# Side-chain swaps in a nanobody against a HicB-like antitoxin

The target, a HicB-like antitoxin domain-containing protein: MRYVYPCNIEGNETDGDGFTAIFPDVNGAITGGFTFKEALINAEDCLVVALSACVDCYEELPTPSPYQKGQELLTVQPVIAAQLDLYTAMREQNIGLPQLAQRLGISEDAAAPLLSLDYRTPIGQVIEAMYAVGCAPAVTEQVA

The starting nanobody: EVQLVESGGGLVQAGGSLRLSCVASGISISNLMLAWYRQPPGNERDWVATIGITASLYADSVKGRFTVSRDNAKNTLYLQMNSLEPEDTATYYCWDRRNHIWGQGTLVTVSS

Predicted structure:
Amino acid sequence: MRYVYPCNIEGNETDGDGFTAIFPDVNGAITGGFTFKEALINAEDCLVVALSACVDCYEELPTPSPYQKGQELLTVQPVIAAQLDLYTAMREQNIGLPQLAQRLGISEDAAAPLLSLDYRTPIGQVIEAMYAVGCAPAVTEQVA
Amino acid sequence: EVQLVESGGGLVQAGGSLRLSCVASGISISNLMLAWYRQPPGNERDWVATIGITASLYADSVKGRFTVSRDNAKNTLYLQMNSLEPEDTATYYCWDRRNHIWGQGTLVTVSS
Repeated sequence: MRYVYPCNIEGNETDGDGFTAIFPDVNGAITGGFTFKEALINAEDCLVVALSACVDCYEELPTPSPYQKGQELLTVQPVIAAQLDLYTAMREQNIGLPQLAQRLGISEDAAAPLLSLDYRTPIGQVIEAMYAVGCAPAVTEQVA
Repeated sequence: EVQLVESGGGLVQAGGSLRLSCVASGISISNLMLAWYRQPPGNERDWVATIGITASLYADSVKGRFTVSRDNAKNTLYLQMNSLEPEDTATYYCWDRRNHIWGQGTLVTVSS
């Protein structure tokens, strides 16, 4: 999987305190849960939210630090990873959503889902957009 | 038709508080990623906050002072703004990232 970030999930042994999940490489990406599993699920959402803020601000995605024993490794769904690949290619070419929409021959509103980081965006449309910006989809991406 | 309508803006003195609302119609906000942006006079829109299903993220300039939340039963996104500063003066917009739909905006003016 691509876009894998280490996450520190630490629990308090005291009743009712729960667990805290922190992404050391992603500024402000903090969440938690009452159980370890809940904190992990919430951390998956937190990662997508944080990466979407980077995309929306046209900022470079944070670089993951090396894994350290005891951390959880979290990633995004394959279609979201493809959208991040598209975004990275667009940044390398200094292309925004208007230019992407123009290359695809569609409106900006119709192009917006391609960068929404939403798992419901059809992956085939993301792949077509990647070709439109001269980017080949990663051959090692997981395919069902 | 999907629409977002902001309200709750106004004039407030520095140090004061306001709560903005963004009411959605034509779509449920459940499981949507939504954002607040603001546009200071004569400037471009700046990101303020994004809320996912369970998590929220804030720009450094508002962290600790602003809180984004949602009420799915009322189909409404909120922005609670505390410890307001004159630099927070802006038109505030809510944004549906997936459908690329912006609200009309609500003006917040913070006097010194």

The target site spans a helical stretch from Ile41 to Cys57, another around Asp109, and loops containing Gly28 and Arg120. Both chains are numbered sequentially, without antibody conventions. All structures and binding effects here are computed; none is measured. Every swap is in the binder, and each design is built on the baseline, the best design so far.

## 1. G52Q/L57W

In CDR2, Gly52 grazes target Asp45 and Val49, while Leu57 rests against target Ala29, Val49 and Ala50. Does G52Q/L57W gain or lose predicted affinity relative to the starting baseline?

It loses heavily. No reliable binding arrangement emerges. Both swaps add bulk near target Val49, so crowding is plausible, though either could be responsible.

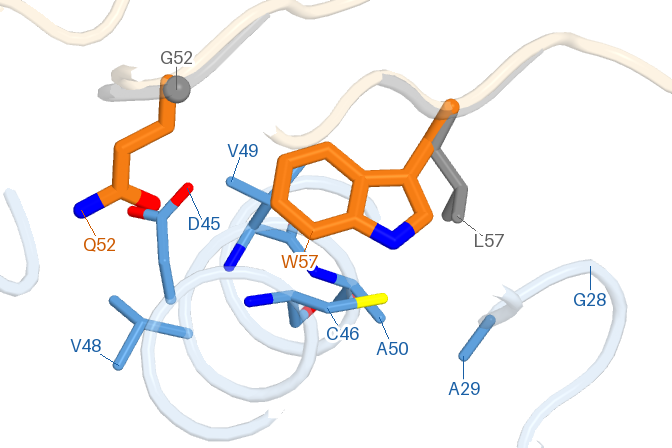
G52Q/L57W is laid onto the baseline's pose near target Asp45, Val49 and Ala50, with old side chains gray, new ones orange and target residues blue. The close-ups each come from a single predicted structure, whose polar contacts are dashed; the description keeps to bonds found in a majority of the models.

## 2. N31Y/A55W

Asn31 in CDR1 brushes target Arg120. Ala55 in CDR2 touches target Cys46 and hydrogen-bonds through its backbone to target Asp45. Is predicted binding better or worse after N31Y/A55W?

Far worse. The binder cannot be placed with confidence. Tryptophan may be too large so near the helix, but the tyrosine could also contribute.

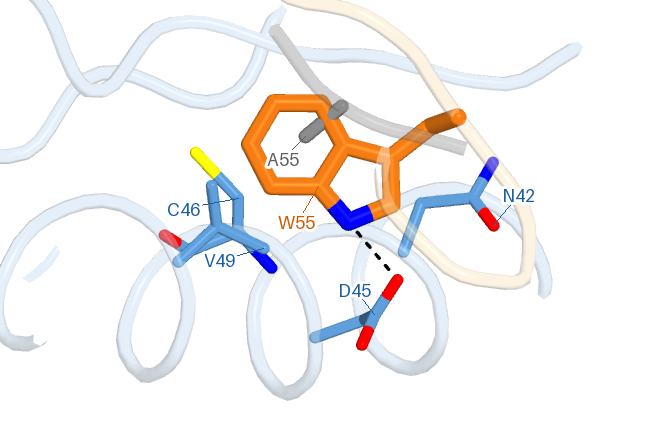
A55W is shown beside target Asn42, Asp45, Cys46 and Val49.

## 3. A55W/H100N

Ala55 again starts beside target Asp45 and Cys46. His100 in CDR3 hydrogen-bonds to target Asp109 and touches Ala112. Does A55W/H100N send predicted binding up, down or nowhere?

Sharply down. Trp55 keeps the existing contacts and reaches target Ile30 and Thr31, but Asn100 hardly meets its partners, and binder Thr54 loses its packing with target Asn42. Both Trp55 designs fare badly, casting suspicion on that ring without isolating it.

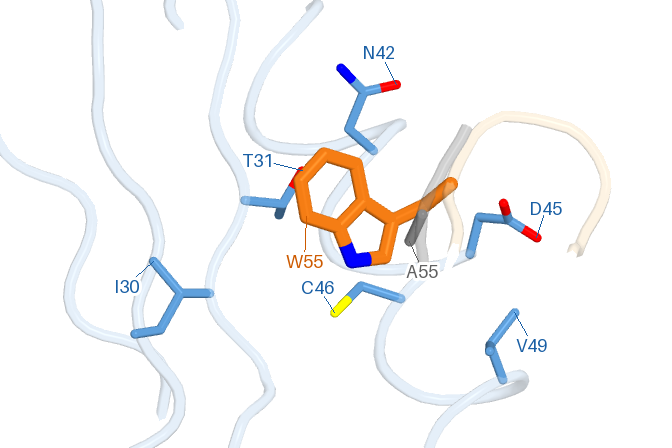
A55W is shown with target Ile30, Thr31, Asp45 and Cys46.

## 4. I53R

Ile53 in CDR2 makes a backbone hydrogen bond to target Asp45. Does I53R gain or lose predicted affinity?

Neither; it is about the same, and the baseline stands. Arg53 keeps the bond and forms no salt bridge. A backbone contact probably cares little about the attached side chain.

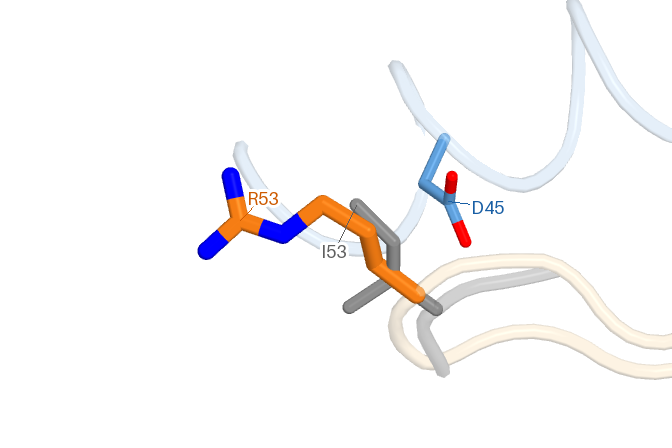
I53R is shown beside target Asp45.

## 5. I53R/R98Y

Ile53 has its backbone bond to target Asp45. Arg98 in CDR3 forms a salt bridge with target Asp118 and a hydrogen bond with Thr121, and lies against the like-charged Arg120. Does I53R/R98Y leave modelled binding better or worse?

Better, and both swaps enter the baseline. Arg53 keeps its bond, while Tyr98 lies against target Pro113 and Asp118. Since I53R alone changes little, R98Y probably supplies the gain. Ring packing and relief from charge repulsion may outweigh the lost polar bonds.

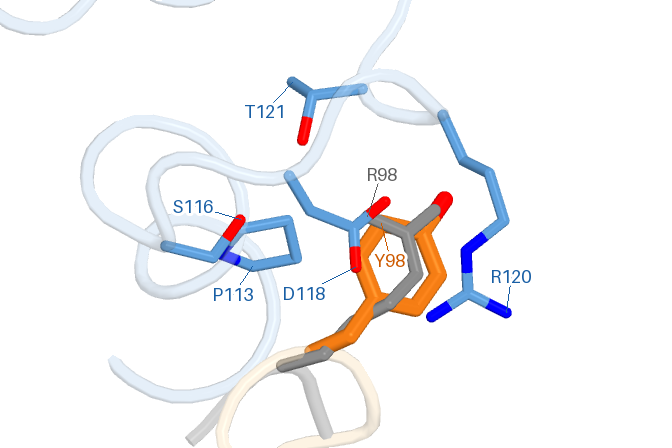
R98Y is shown among target Pro113, Asp118, Arg120 and Thr121.

## 6. R97Y

Arg97 in CDR3 forms a salt bridge with target Asp56 and hydrogen-bonds to the backbone of target Ser116. Is predicted binding up, down or flat after R97Y?

Far down, with no dependable model of the complex. Arginine's long, positive side chain can join an acid and a backbone carbonyl at once, which a rigid, neutral tyrosine probably cannot reproduce.

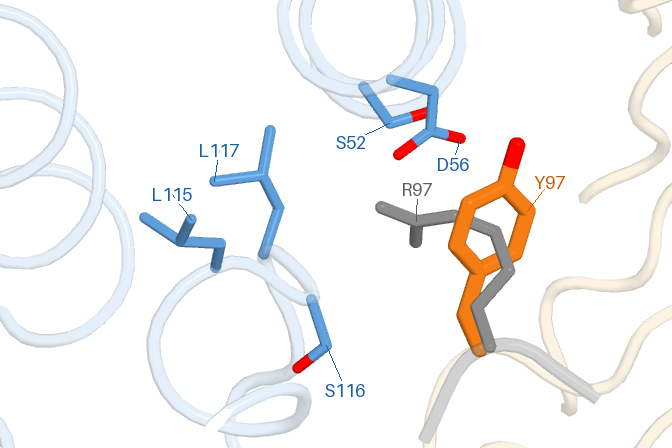
R97Y is laid onto the baseline's pose near target Asp56, Leu115 and Ser116.

## 7. L32D/H100N

Leu32 in CDR1 only skims target Arg120, and His100 now simply rests against target Asp109 and Ala112. Does L32D/H100N gain or lose computed affinity?

It gains, becoming the baseline. Asp32 forms a salt bridge with target Arg120, while Asn100 hydrogen-bonds to target Asp109 and still touches Ala112. Both suit their charged neighbors, so the credit cannot be divided. Asn100's presence here further implicates Trp55 in design 3.

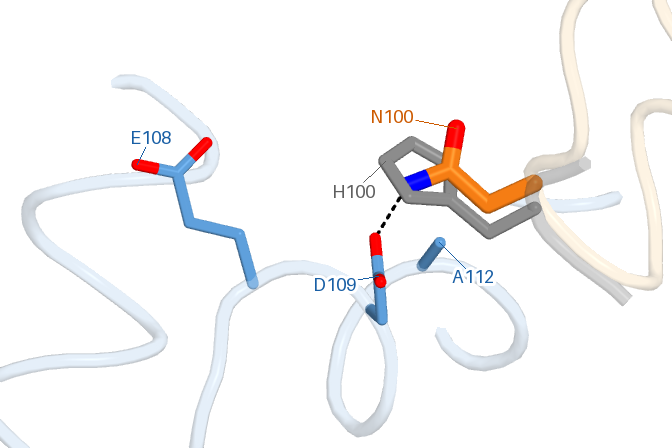
H100N is shown with target Glu108, Asp109 and Ala112.

## 8. D32W/N100Q

Asp32 pairs with target Arg120, and Asn100 bonds to target Asp109 beside Ala112. Is binding expected to be better or worse with D32W/N100Q?

Much worse. Trp32 lies against target Arg120 without a salt bridge, and Gln100 touches Ala112 without the hydrogen bond. Binder Tyr98 gains target Ser116, but binder Trp47, Thr54 and Asp60 lose contacts with target Cys57, Asn42 and Asn27, respectively. The larger side chains may shift the whole binder.

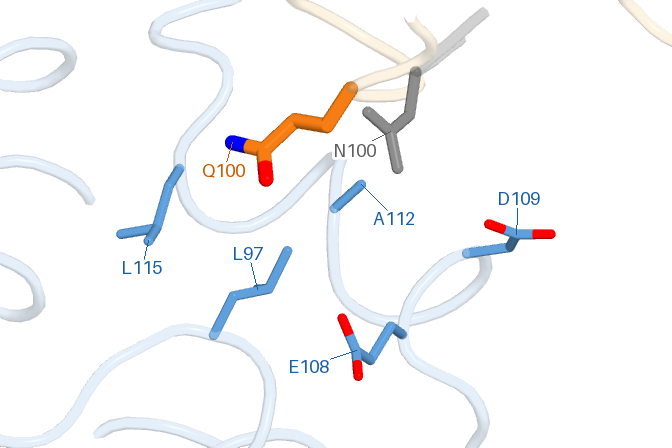
N100Q is shown near target Asp109, Ala112 and Leu115.

## 9. G52R/N100P

Gly52 lightly touches target Asp45 and Val49; Asn100 meets target Asp109 and Ala112. Up, down or flat: where does G52R/N100P take predicted binding?

Steeply down, and the binder's placement becomes uncertain. Arginine may not fit glycine's space, while proline cannot donate a hydrogen bond and may distort CDR3. Either could explain the loss.

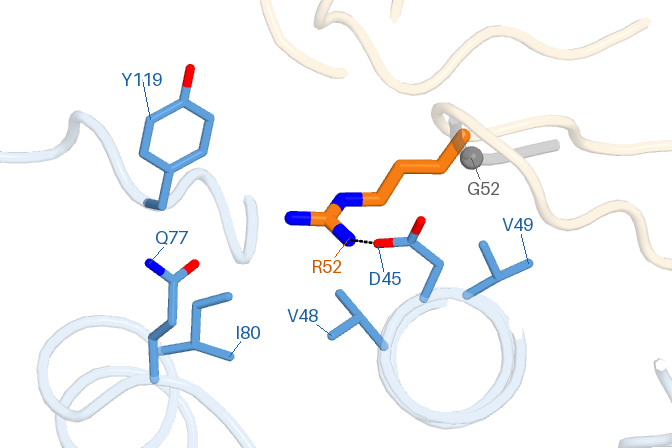
G52R is shown near target Asp45, Val48 and Val49.

## 10. N31R

Asn31 makes only slight contact with target Arg120. Does N31R gain or lose modelled affinity?

Neither; it is roughly conserved, so Asn31 stays. Arg31 hydrogen-bonds to target Tyr119, leans against target Arg120 and makes a backbone bond with it. Bringing positive charges together may cancel those benefits.

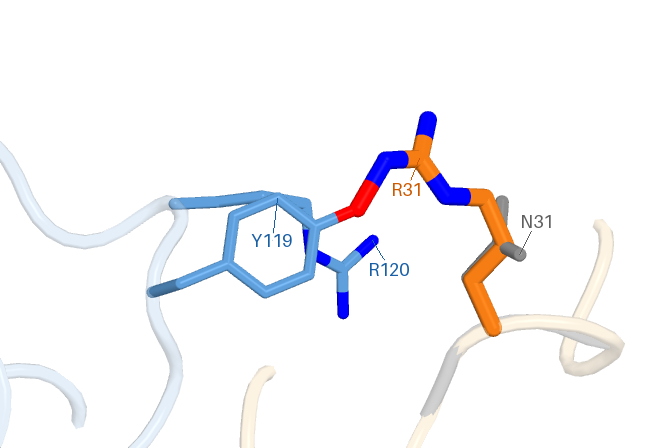
N31R is shown with target Tyr119 and Arg120.

## 11. M33S/R97N

Met33 in CDR1 covers target Val48, Val49 and Ser52. Arg97 touches target Ser52 and links Asp56 to the backbone of Leu115 and Ser116. Does M33S/R97N make predicted binding better or worse?

Far worse. Ser33 scarcely reaches target Ser52. Asn97 hydrogen-bonds to target Asp56 and touches Ser116, but loses the salt bridge and backbone bonds. Binder Tyr98 also meets Ser116. Lost hydrophobic cover and lost charge pairing could both matter.

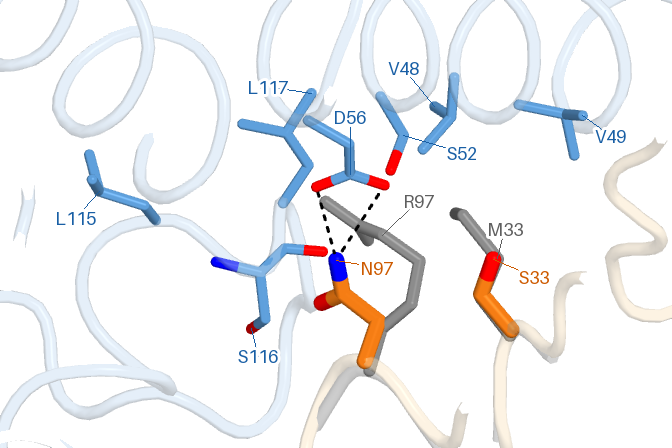
M33S/R97N is shown with target Val48, Val49, Asp56 and Ser116.

## 12. L57I

Leu57 now sits against target Gly28, Ala29 and Ala50. Is computed binding up, down or flat after L57I?

Up, making this the baseline. Ile57 keeps target Gly28 and Ala50 and trades Ala29 for Val49. Across the interface, binder Asn31 gains a backbone bond with target Arg120. The isomers are equal in size, so earlier branching probably fits this nonpolar patch better.

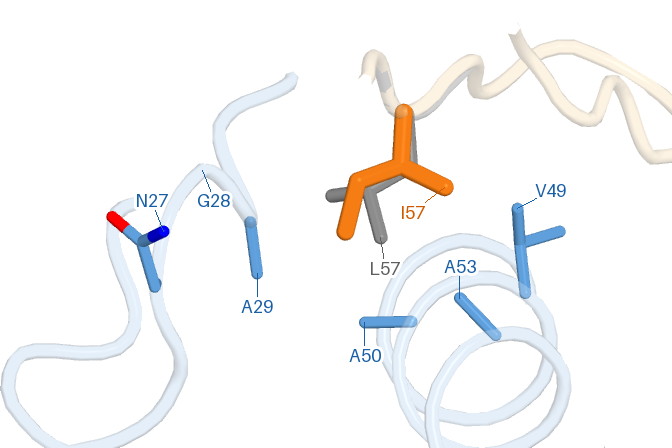
L57I is shown with target Gly28, Ala29, Val49 and Ala50.

## 13. R53S

Arg53 holds target Asp45 through its backbone. Does R53S gain or lose predicted affinity?

Neither, and Arg53 is retained. Ser53 keeps that bond and adds a side-chain hydrogen bond to the same acid. The addition brings no clear benefit, again suggesting that the backbone does the work here.

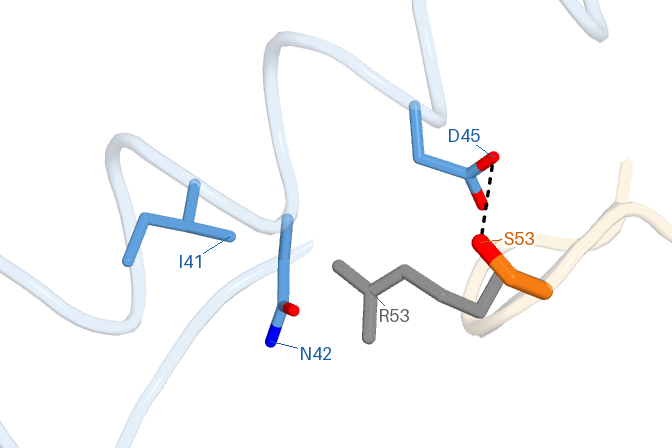
R53S is shown near target Ile41, Asn42 and Asp45.

## 14. D32N

Asp32 forms a salt bridge with target Arg120 but also sits near the negative target Asp118. Is modelled binding better or worse with D32N?

About equal, so Asp32 remains. Asn32 hydrogen-bonds to target Arg120, while binder Asn31 loses its backbone bond there. Removing the charge gives up both attraction and repulsion, which may balance.

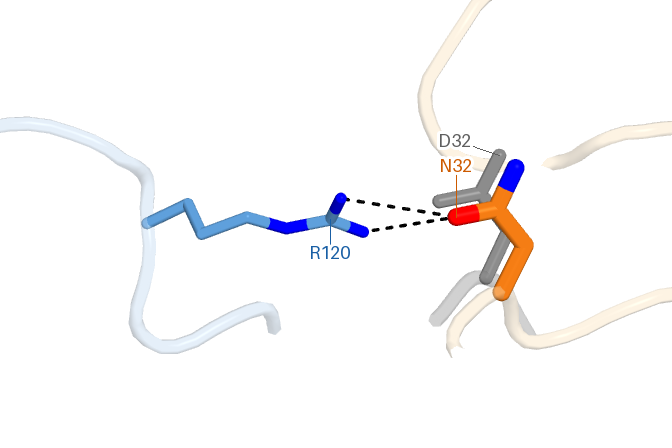
D32N is shown beside target Arg120.

## 15. G52A/R53L

Gly52 grazes target Asp45 and Val49, and Arg53 has its backbone bond to Asp45. Does predicted binding go up, go down or stay flat with G52A/R53L?

It goes down. Ala52 presses against target Val49 and Leu53 keeps the bond, so the contacts do not explain the loss. Given position 53's tolerance, Ala52 is the likelier cause; the loop may need glycine's flexibility.

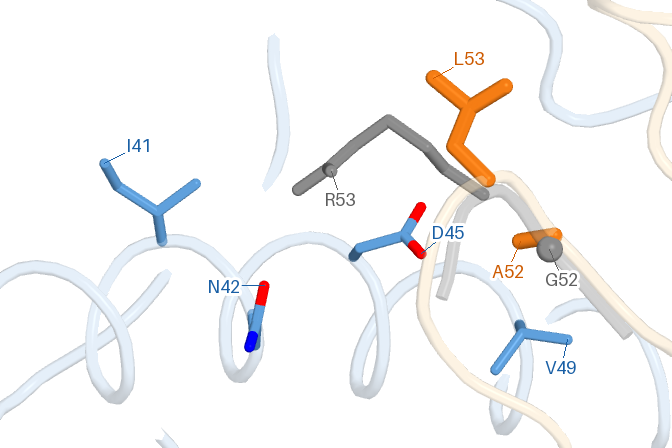
G52A/R53L is shown with target Asn42, Asp45 and Val49.

## What the target asks of a binder

Design 12 is the overall best, carrying L32D/I53R/L57I/R98Y/H100N. It is predicted to bind far better than the start, with a confidently modelled interface.

Its sequence: EVQLVESGGGLVQAGGSLRLSCVASGISISNDMLAWYRQPPGNERDWVATIGRTASIYADSVKGRFTVSRDNAKNTLYLQMNSLEPEDTATYYCWDRYNNIWGQGTLVTVSS

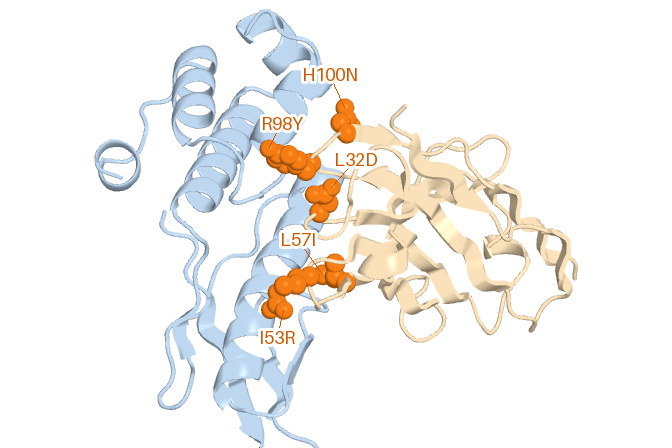
The final complex shows the target in pale blue, the binder in pale orange and the changed side chains as orange spheres.

Along the target's Ile41–Cys57 stretch, the predictions favor nonpolar cover from binder Met33 and Ile57, while the backbone of binder residues 53–55 holds target Asp45. Position 53 accepts isoleucine, arginine or serine. Binder Trp47 meets target Ala53 and Cys57, and Trp95 meets Asp56, though neither tryptophan is varied.

Toward the target's Arg120 loop, they favor binder Arg97 linking target Asp56 to the Leu115 and Ser116 backbone, and a neutral ring at binder position 98 against target Pro113. Short polar side chains suit the flanks: Asp32 or Asn32 facing target Arg120, and Asn100 facing target Asp109.

The predictions argue against replacing binder Arg97, and against crowding target Arg120 with positive charge. They also discourage enlarging binder Gly52, shrinking Met33, placing tryptophan at 32, 55 or 57, and using glutamine or proline at 100, although these last warnings all rest on paired swaps.